# Fitting a minibinder to the methyltransferase RlmH

The starting design is a 93-residue helical minibinder that lays its third and fourth helices against ribosomal RNA large subunit methyltransferase H (RlmH) from Sulfobacillus. All structures and binding outcomes here are computed predictions, with no experimental affinity data behind them.

Target sequence: MRIRLLTVGKPRDPRLVTLTEEYLSRLPGWQWQWDWIKDEAHGDDAVERTLRDEKERLTSRIKPDDYLVLLDVEGQAVTSPQLAERLAKWLQAGRRVTFLVGGSYGVHSDLQRRADWRWSLSQLTFPHALVPLLVSEQIYRAWTIMKGHPYHKA

Starting binder: HSPEEDAEDAEAAKEVIEIAKEYGIDTSGVSSLPKAVVSADDEDREAMAETLRFIKKLNRYAKENGDEENFRHMLIALMKYLGLFVEEYEAAQ

The predicted pose of the binder on its target:
Amino acid sequence: MRIRLLTVGKPRDPRLVTLTEEYLSRLPGWQWQWDWIKDEAHGDDAVERTLRDEKERLTSRIKPDDYLVLLDVEGQAVTSPQLAERLAKWLQAGRRVTFLVGGSYGVHSDLQRRADWRWSLSQLTFPHALVPLLVSEQIYRAWTIMKGHPYHKA
Amino acid sequence: HSPEEDAEDAEAAKEVIEIAKEYGIDTSGVSSLPKAVVSADDEDREAMAETLRFIKKLNRYAKENGDEENFRHMLIALMKYLGLFVEEYEAAQ
Repeated sequence: MRIRLLTVGKPRDPRLVTLTEEYLSRLPGWQWQWDWIKDEAHGDDAVERTLRDEKERLTSRIKPDDYLVLLDVEGQAVTSPQLAERLAKWLQAGRRVTFLVGGSYGVHSDLQRRADWRWSLSQLTFPHALVPLLVSEQIYRAWTIMKGHPYHKA
Repeated sequence: HSPEEDAEDAEAAKEVIEIAKEYGIDTSGVSSLPKAVVSADDEDREAMAETLRFIKKLNRYAKENGDEENFRHMLIALMKYLGLFVEEYEAAQ
């Protein structure tokens, strides 16, 4: 299976990067990559300009046949077993699954409409730098549930 | 880093360690203020302090919604980032 993190920015702290990649590397036989665009936010009084600029750069990296999962606090919350069910369906479909993490202001509405699924990790707003780590951990946990691996119970 | 900021971060770290104990996570060998938080530059330190405070919110949310098992896994990942499992971070340095 092919999965990708597509993020606005990448955490400065190498420990966040290493841990995120460690969880993704636990998925046997899966191809994963982490792509990012430079975080060039224009400040709080230029939010719409920031979102448009990010949308253009992000859209150039998204193919029409990608399955796009948008991380969105207003998206659908799922249990770990429900995420495992989605993961199993994605495996059967054979499309690349792209997990999109927007910047501090989210993403442009055009990308919200493009998303095939909007996923909420929690109704709480997460610190932006933590989202890749938690997404990768949740993907690994869902995989372990699908396979019956004891990690998910520990 | 001011003495007041260090005291606040240390108290937040103690609270996270107590939360981890409630979830059965082994916290032996963890200091009350992780070395990674103390040594970080101002931006990284602020992000780690925000993470400590966020863990408390996430714990309340998990208890209110019956999501404790999932939170426990997220907590382990976040504690690794914060250096509360010292061996892993020292090997990375």

The binder's third helix follows a target loop that carries Leu124, Phe126 and Pro127. Its fourth helix crosses a largely hydrophobic face formed by the target's Leu16, Leu19, Tyr23, Leu130, Leu133 and Leu134. At the edges, acidic binder residues pair with the target's Arg12 and Arg141.

Each mutant carries a single replacement and is compared with the parent sequence, meaning the best design up to that point.

## Across the two contact helices

The first mutant is Lys80→Ala. The binder's Lys80, on the fourth helix, rests against the target's Leu19 and brings its positive charge close to the target's Arg26. With this replacement, binding rises, per the model. Alanine keeps the Leu19 contact, and removing the charge probably relieves a repulsion. The binder's Tyr89 also gains contacts with the target's Leu19, Tyr23 and Arg26, although some salt bridges to Arg12 are lost. This mutant becomes the parent sequence.

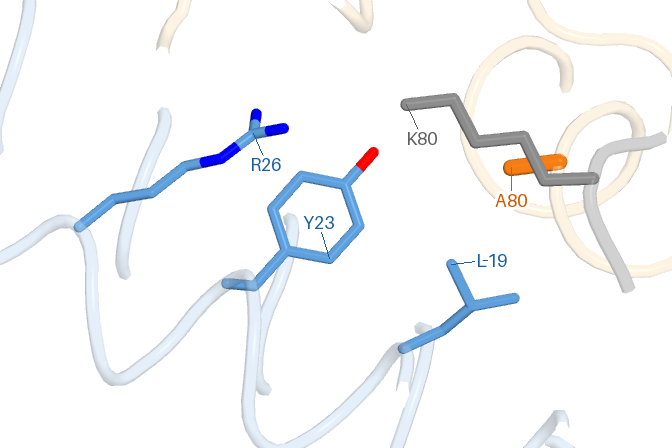
Lys80→Ala beside the target's Leu19, Tyr23 and Arg26, with the old side chain in gray, the new one in orange and target residues in blue. In every panel, a dashed line is a polar contact in that particular model; the text follows the consensus of the predictions, so the two can differ.

Tyr61→Glu changes a ring on the third helix that lies against the target's Gln123 and Leu124. Relative to the parent sequence, it weakens the predicted association. Glutamate still touches Leu124 and forms hydrogen bonds with the target's Ser122 and Gln123 backbone, but the binder's Lys57 loses Leu124. Polar bonds seem a poor trade for an aromatic cover over this loop.

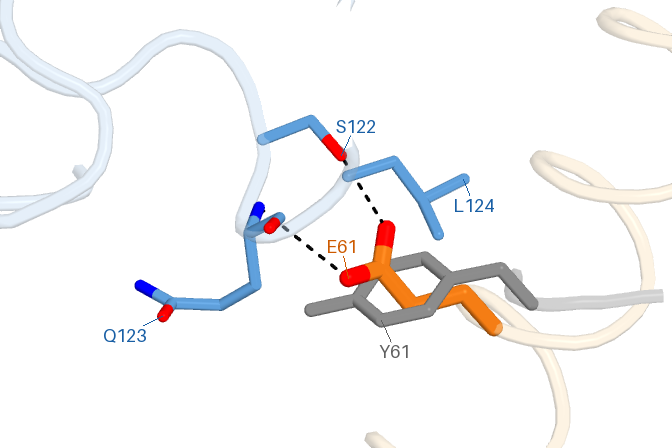
Tyr61→Glu with the target's Ser122, Gln123 and Leu124.

Tyr81→Asn alters a fourth-helix residue that hydrogen-bonds to the target's Asp13 and nestles among Arg15, Leu16 and Leu130. The model says the interface becomes far weaker, and it cannot place the mutant reliably. Asparagine is presumably too short and polar to do both of tyrosine's jobs, filling a greasy space and reaching a polar partner beyond it.

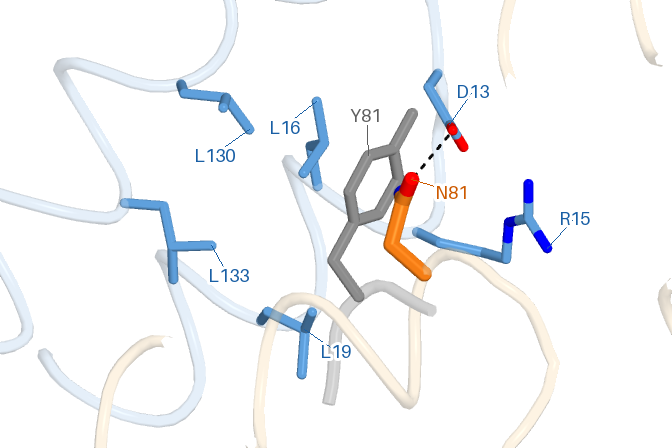
Tyr81→Asn among target residues including Asp13, Arg15, Leu16 and Leu130.

Phe54→Met swaps out a third-helix ring that meets the target's Phe126, Pro127 and Leu130. The predicted affinity trails that of the parent sequence. Methionine holds on to Phe126 and Pro127 but misses Leu130, and the binder's Asn70 loses its hydrogen bond to the target's Gln138. A broad, rigid ring probably spans this patch better than a flexible chain.

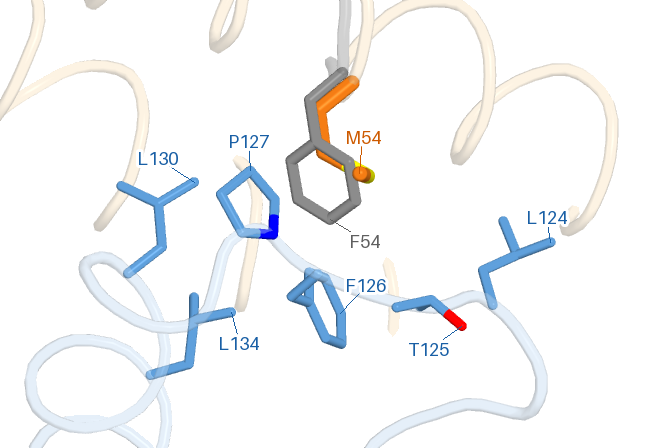
Phe54→Met near the target's Phe126, Pro127 and Leu130.

## The margins and the leucine patch

Ile76→Phe enlarges a fourth-helix residue that only grazes the target's Tyr23. Modelled binding drops. The ring reaches the target's Arg141, but the binder's Ala77 parts from Tyr23, and hydrogen bonds to the target's Gln138 and Tyr140 disappear. The new contact may come at the cost of how the helix sits.

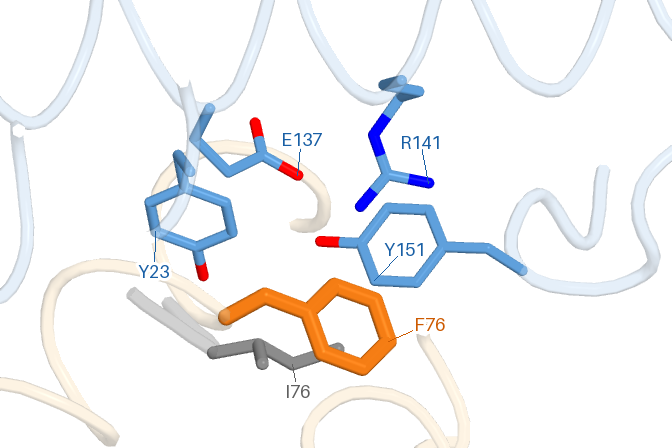
Ile76→Phe with the target's Tyr23, Glu137, Arg141 and Tyr151.

Phe85→Tyr adds a hydroxyl to a binder ring that brushes the target's Leu19. Compared with the parent sequence, the association is predicted to weaken. The tyrosine makes no lasting contact with the target, so its hydroxyl appears to earn nothing there, though so small a change in contacts does not fully explain the result.

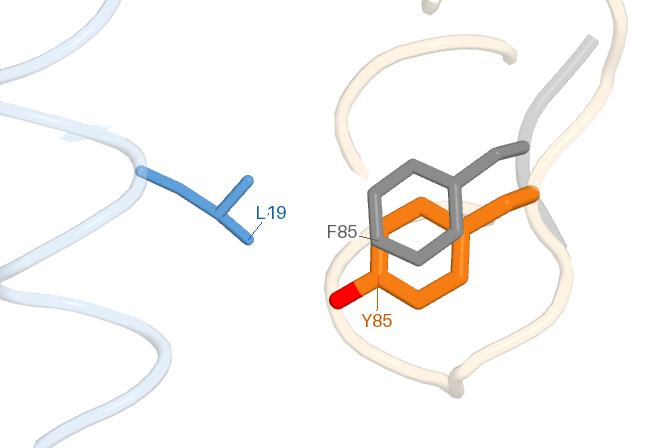
Phe85→Tyr beside the target's Leu19.

Glu50→Phe replaces a third-helix acid in marginal contact with the target's Pro127. The model says this weakens the interface. Phenylalanine does settle against the proline, normally a favorable pairing, and the contacts offer no clear reason for the decline.

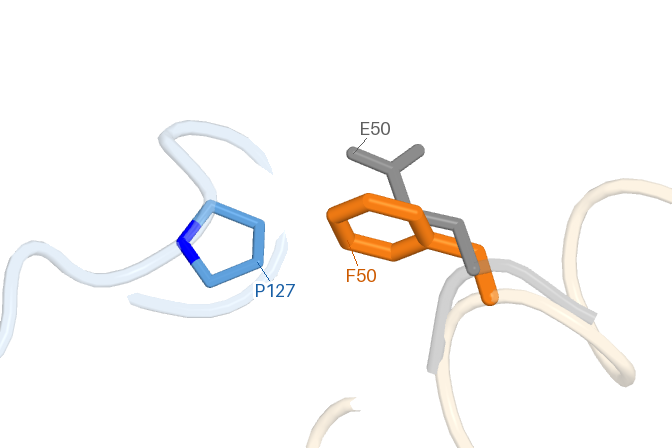
Glu50→Phe beside the target's Pro127.

Leu78→Met changes a fourth-helix residue seated against the target's Leu130 and Leu134. The expected affinity falls below the parent's. Methionine touches only Leu130, a residue with which the binder's Thr51 gains contact and its Phe54 loses it. Leucine's branched shape likely fits between the target leucines more snugly.

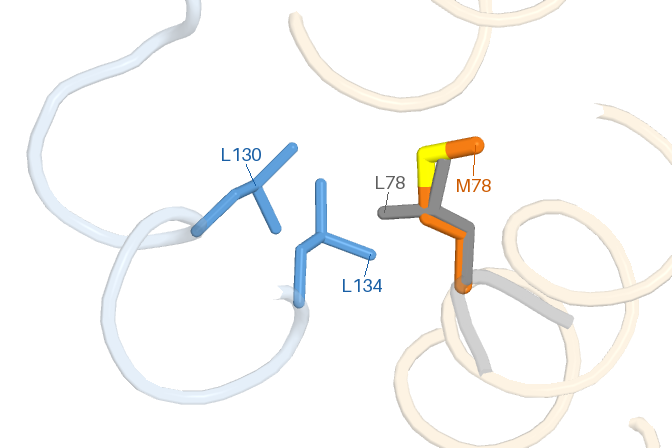
Leu78→Met against the target's Leu130 and Leu134.

Ile76→Leu returns to the binder residue that skims the target's Tyr23, this time with an isomer. Binding drops, per the model. Leucine makes the same faint contact, while the binder's Tyr89 loses its hold on the target's Leu19 and Arg26. Since phenylalanine also fared worse, isoleucine may help position the helix in a way its direct contacts do not reveal.

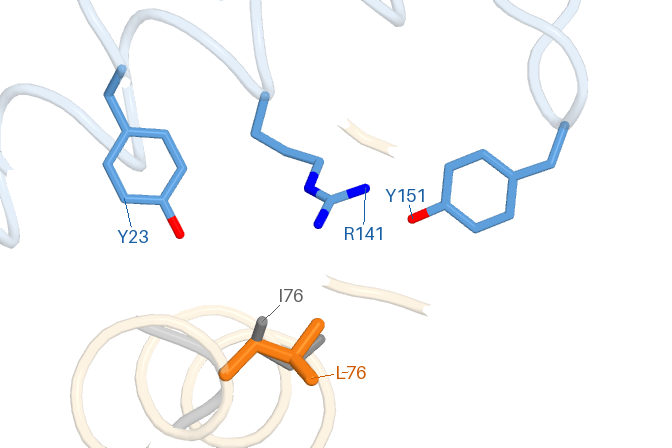
Ile76→Leu with the target's Tyr23, Arg141 and Tyr151.

## Along the target's loop

Asn70→Arg lengthens a residue early in the fourth helix that hydrogen-bonds to the target's Gln138. The predicted association is about the same as the parent's. Arginine bonds instead to the backbone of the target's Ser120 and Leu121, so one polar attachment apparently substitutes for another. The parent sequence keeps Asn70.

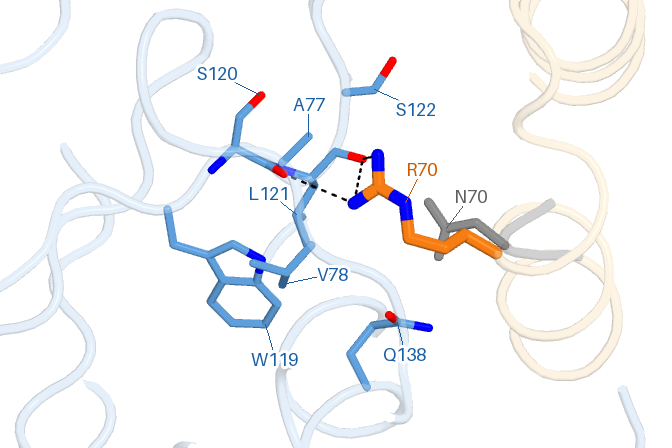
Asn70→Arg near target residues including Ser120, Leu121 and Gln138.

Leu58→Ile moves the branch point of a third-helix side chain that leans on the target's Leu124. In the model, the interface weakens. Isoleucine still reaches Leu124, but the bond between the binder's Asn70 and the target's Gln138 is lost with no substitute. Branching next to the backbone may shift the helices slightly, although the contacts leave the cause uncertain.

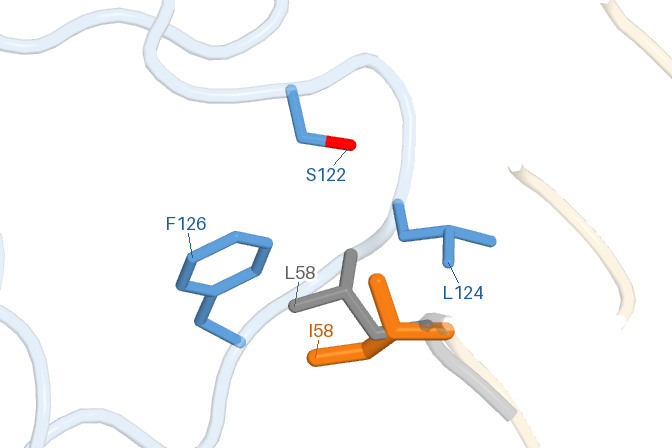
Leu58→Ile with the target's Ser122, Leu124 and Phe126.

## The two ends of the fourth helix

Leu84→Asp puts an acid late in the fourth helix, where leucine has no consistent contact with the target. The predicted affinity far exceeds that of the parent sequence. Asp84 lies against the target's Arg15, the binder's Phe85 joins it there, and the binder's Glu88 forms a salt bridge to the same arginine. Meanwhile the binder's Tyr89 gives up the target's Leu19, Tyr23 and Arg26.

Asp84 makes no salt bridge itself. The likely benefit is that trading an idle hydrophobic group for negative charge helps this end of the helix gather around Arg15. The mutant becomes the new parent sequence.

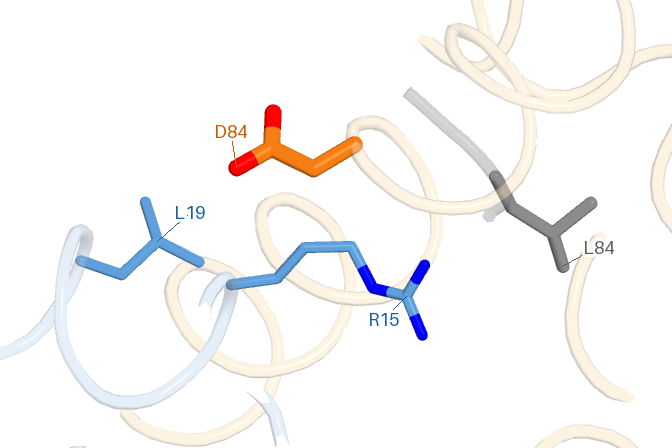
Leu84→Asp near the target's Arg15 and Leu19, with the old binder laid onto the new pose.

Glu69→Asp shortens an acid at the other end of the helix, which by now only just reaches the target's Arg141. Modelled binding holds about steady. Aspartate has no persistent target contact, suggesting that the glutamate was contributing little. The replacement is not carried forward.

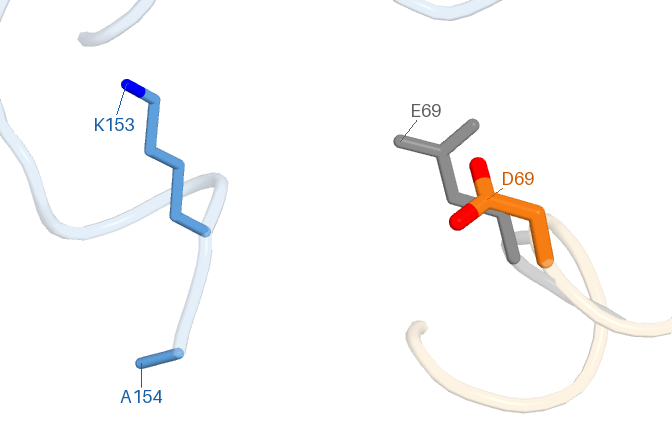
Glu69→Asp with the target's Lys153 and Ala154.

## The central face of the fourth helix

Leu78→Tyr places a large ring where the binder's leucine meets the target's Leu130 and Leu134. Relative to the parent sequence, the predicted association is far weaker, and no dependable bound arrangement emerges. Tyrosine is probably too bulky and polar for this spot. Together with the methionine result, this points to a site that selects for leucine's size and shape.

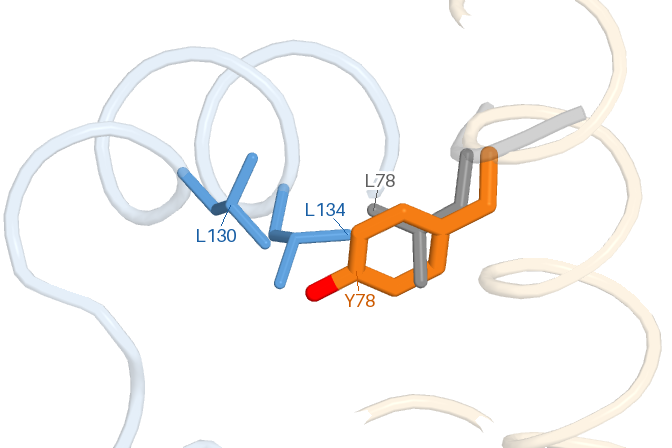
Leu78→Tyr by the target's Leu130 and Leu134, with the mutant laid onto the earlier design's pose.

His73→Arg changes a binder residue that hydrogen-bonds to the target's Arg141 and lies against both it and His152. The model says the interface is about as strong as before. Arginine stays against Arg141 and finds hydrogen bonds with the target's Ser80 and Gln138, while the binder's Tyr61 switches from packing to hydrogen bonding with the target's Gln123. The exchanges seem to balance, and His73 stays.

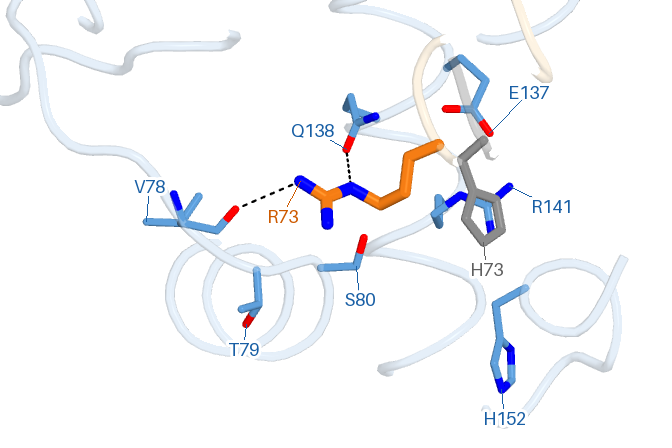
His73→Arg among target residues including Ser80, Gln138, Arg141 and His152.

Ala77→Val adds a little bulk where the binder faces the target's Tyr23, Leu133 and Glu137. The expected affinity roughly equals the parent's. Valine picks up the target's Leu134 but loses Tyr23, and the binder's Ala80 lets go of the target's Leu19. There appears to be room for valine but no net reward, so alanine remains.

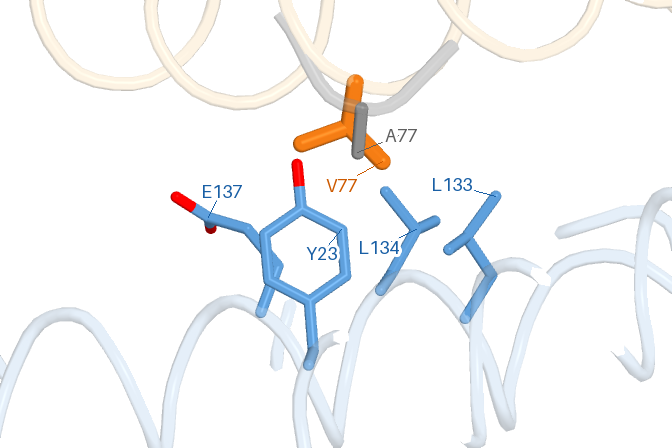
Ala77→Val with the target's Tyr23, Leu133, Leu134 and Glu137.

Ala77→Tyr sets a much larger side chain against the same target residues, Tyr23, Leu133 and Glu137. Binding drops, per the model. Tyrosine keeps those partners, and the binder's Met74 even gains the target's Gln138, so lost contacts are not the explanation. Crowding is plausible, given that the smaller valine is tolerated.

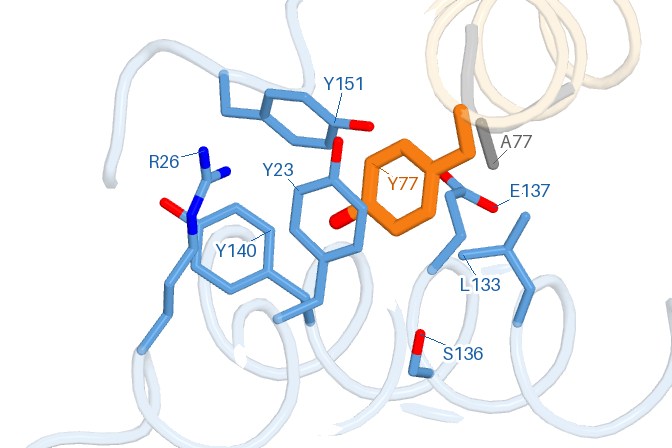
Ala77→Tyr among target residues including Tyr23, Leu133 and Glu137.

Met74→His replaces a binder side chain tucked against the target's Leu121, Phe126 and Leu134. Relative to the parent sequence, it strengthens the predicted association. Histidine preserves those contacts, adds the target's Gln138 and hydrogen-bonds to the Leu121 backbone. Its ring probably suits a site where hydrophobic side chains border an available backbone group, because it can serve both. This replacement is kept.

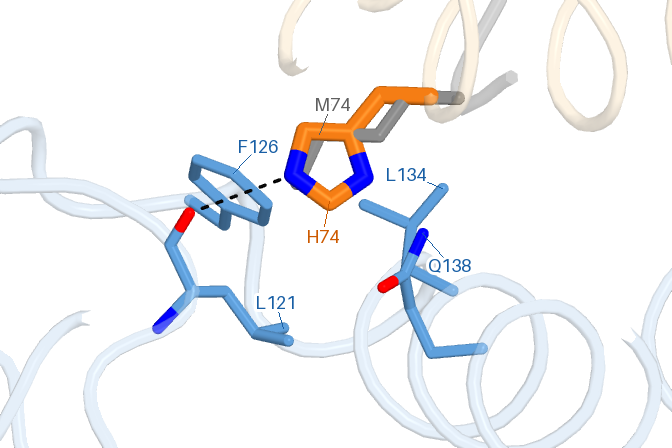
Met74→His with the target's Leu121, Phe126, Leu134 and Gln138.

## What this target wants

The best design overall combines Lys80→Ala, Leu84→Asp and Met74→His. It is predicted to bind far better than the starting design, and its interface is modelled with confidence.

Final binder: HSPEEDAEDAEAAKEVIEIAKEYGIDTSGVSSLPKAVVSADDEDREAMAETLRFIKKLNRYAKENGDEENFRHHLIALMAYLGDFVEEYEAAQ

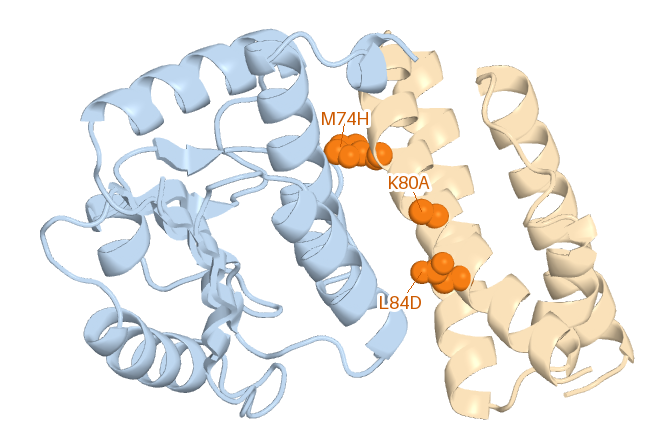
The whole final complex, with the target in pale blue, the binder in pale orange and the side chains that differ from the start as orange spheres.

The predictions favor a closely fitted hydrophobic center. On the binder's fourth helix, that means leucine at 78 against the target's Leu130 and Leu134, and tyrosine at 81 reaching across Leu16 to Asp13. On the third helix, it means Phe54, Leu58 and Tyr61 covering the target loop from Gln123 to Pro127. Changes at these positions all lower predicted binding, most sharply with asparagine at 81 or tyrosine at 78.

Around that center, the model prefers side chains matched to the local polarity. Histidine at binder position 74 both packs and bonds to the target's backbone. Aspartate at 84, with Phe85 and Glu88 nearby, suits the target's Arg15. Position 80 does better with alanine than with a positive charge near the target's Arg26, and 77 is best kept small, as alanine or valine. The binder's polar positions 69, 70 and 73 accept the alternatives tried without a clear gain.

The predictions discourage adding aromatic bulk at binder positions 50, 76 and 77, and they disfavor even modest changes to Ile76 and Phe85. On this surface, an extra contact is often not enough, and a replacement has to be judged by how the rest of the interface settles around it.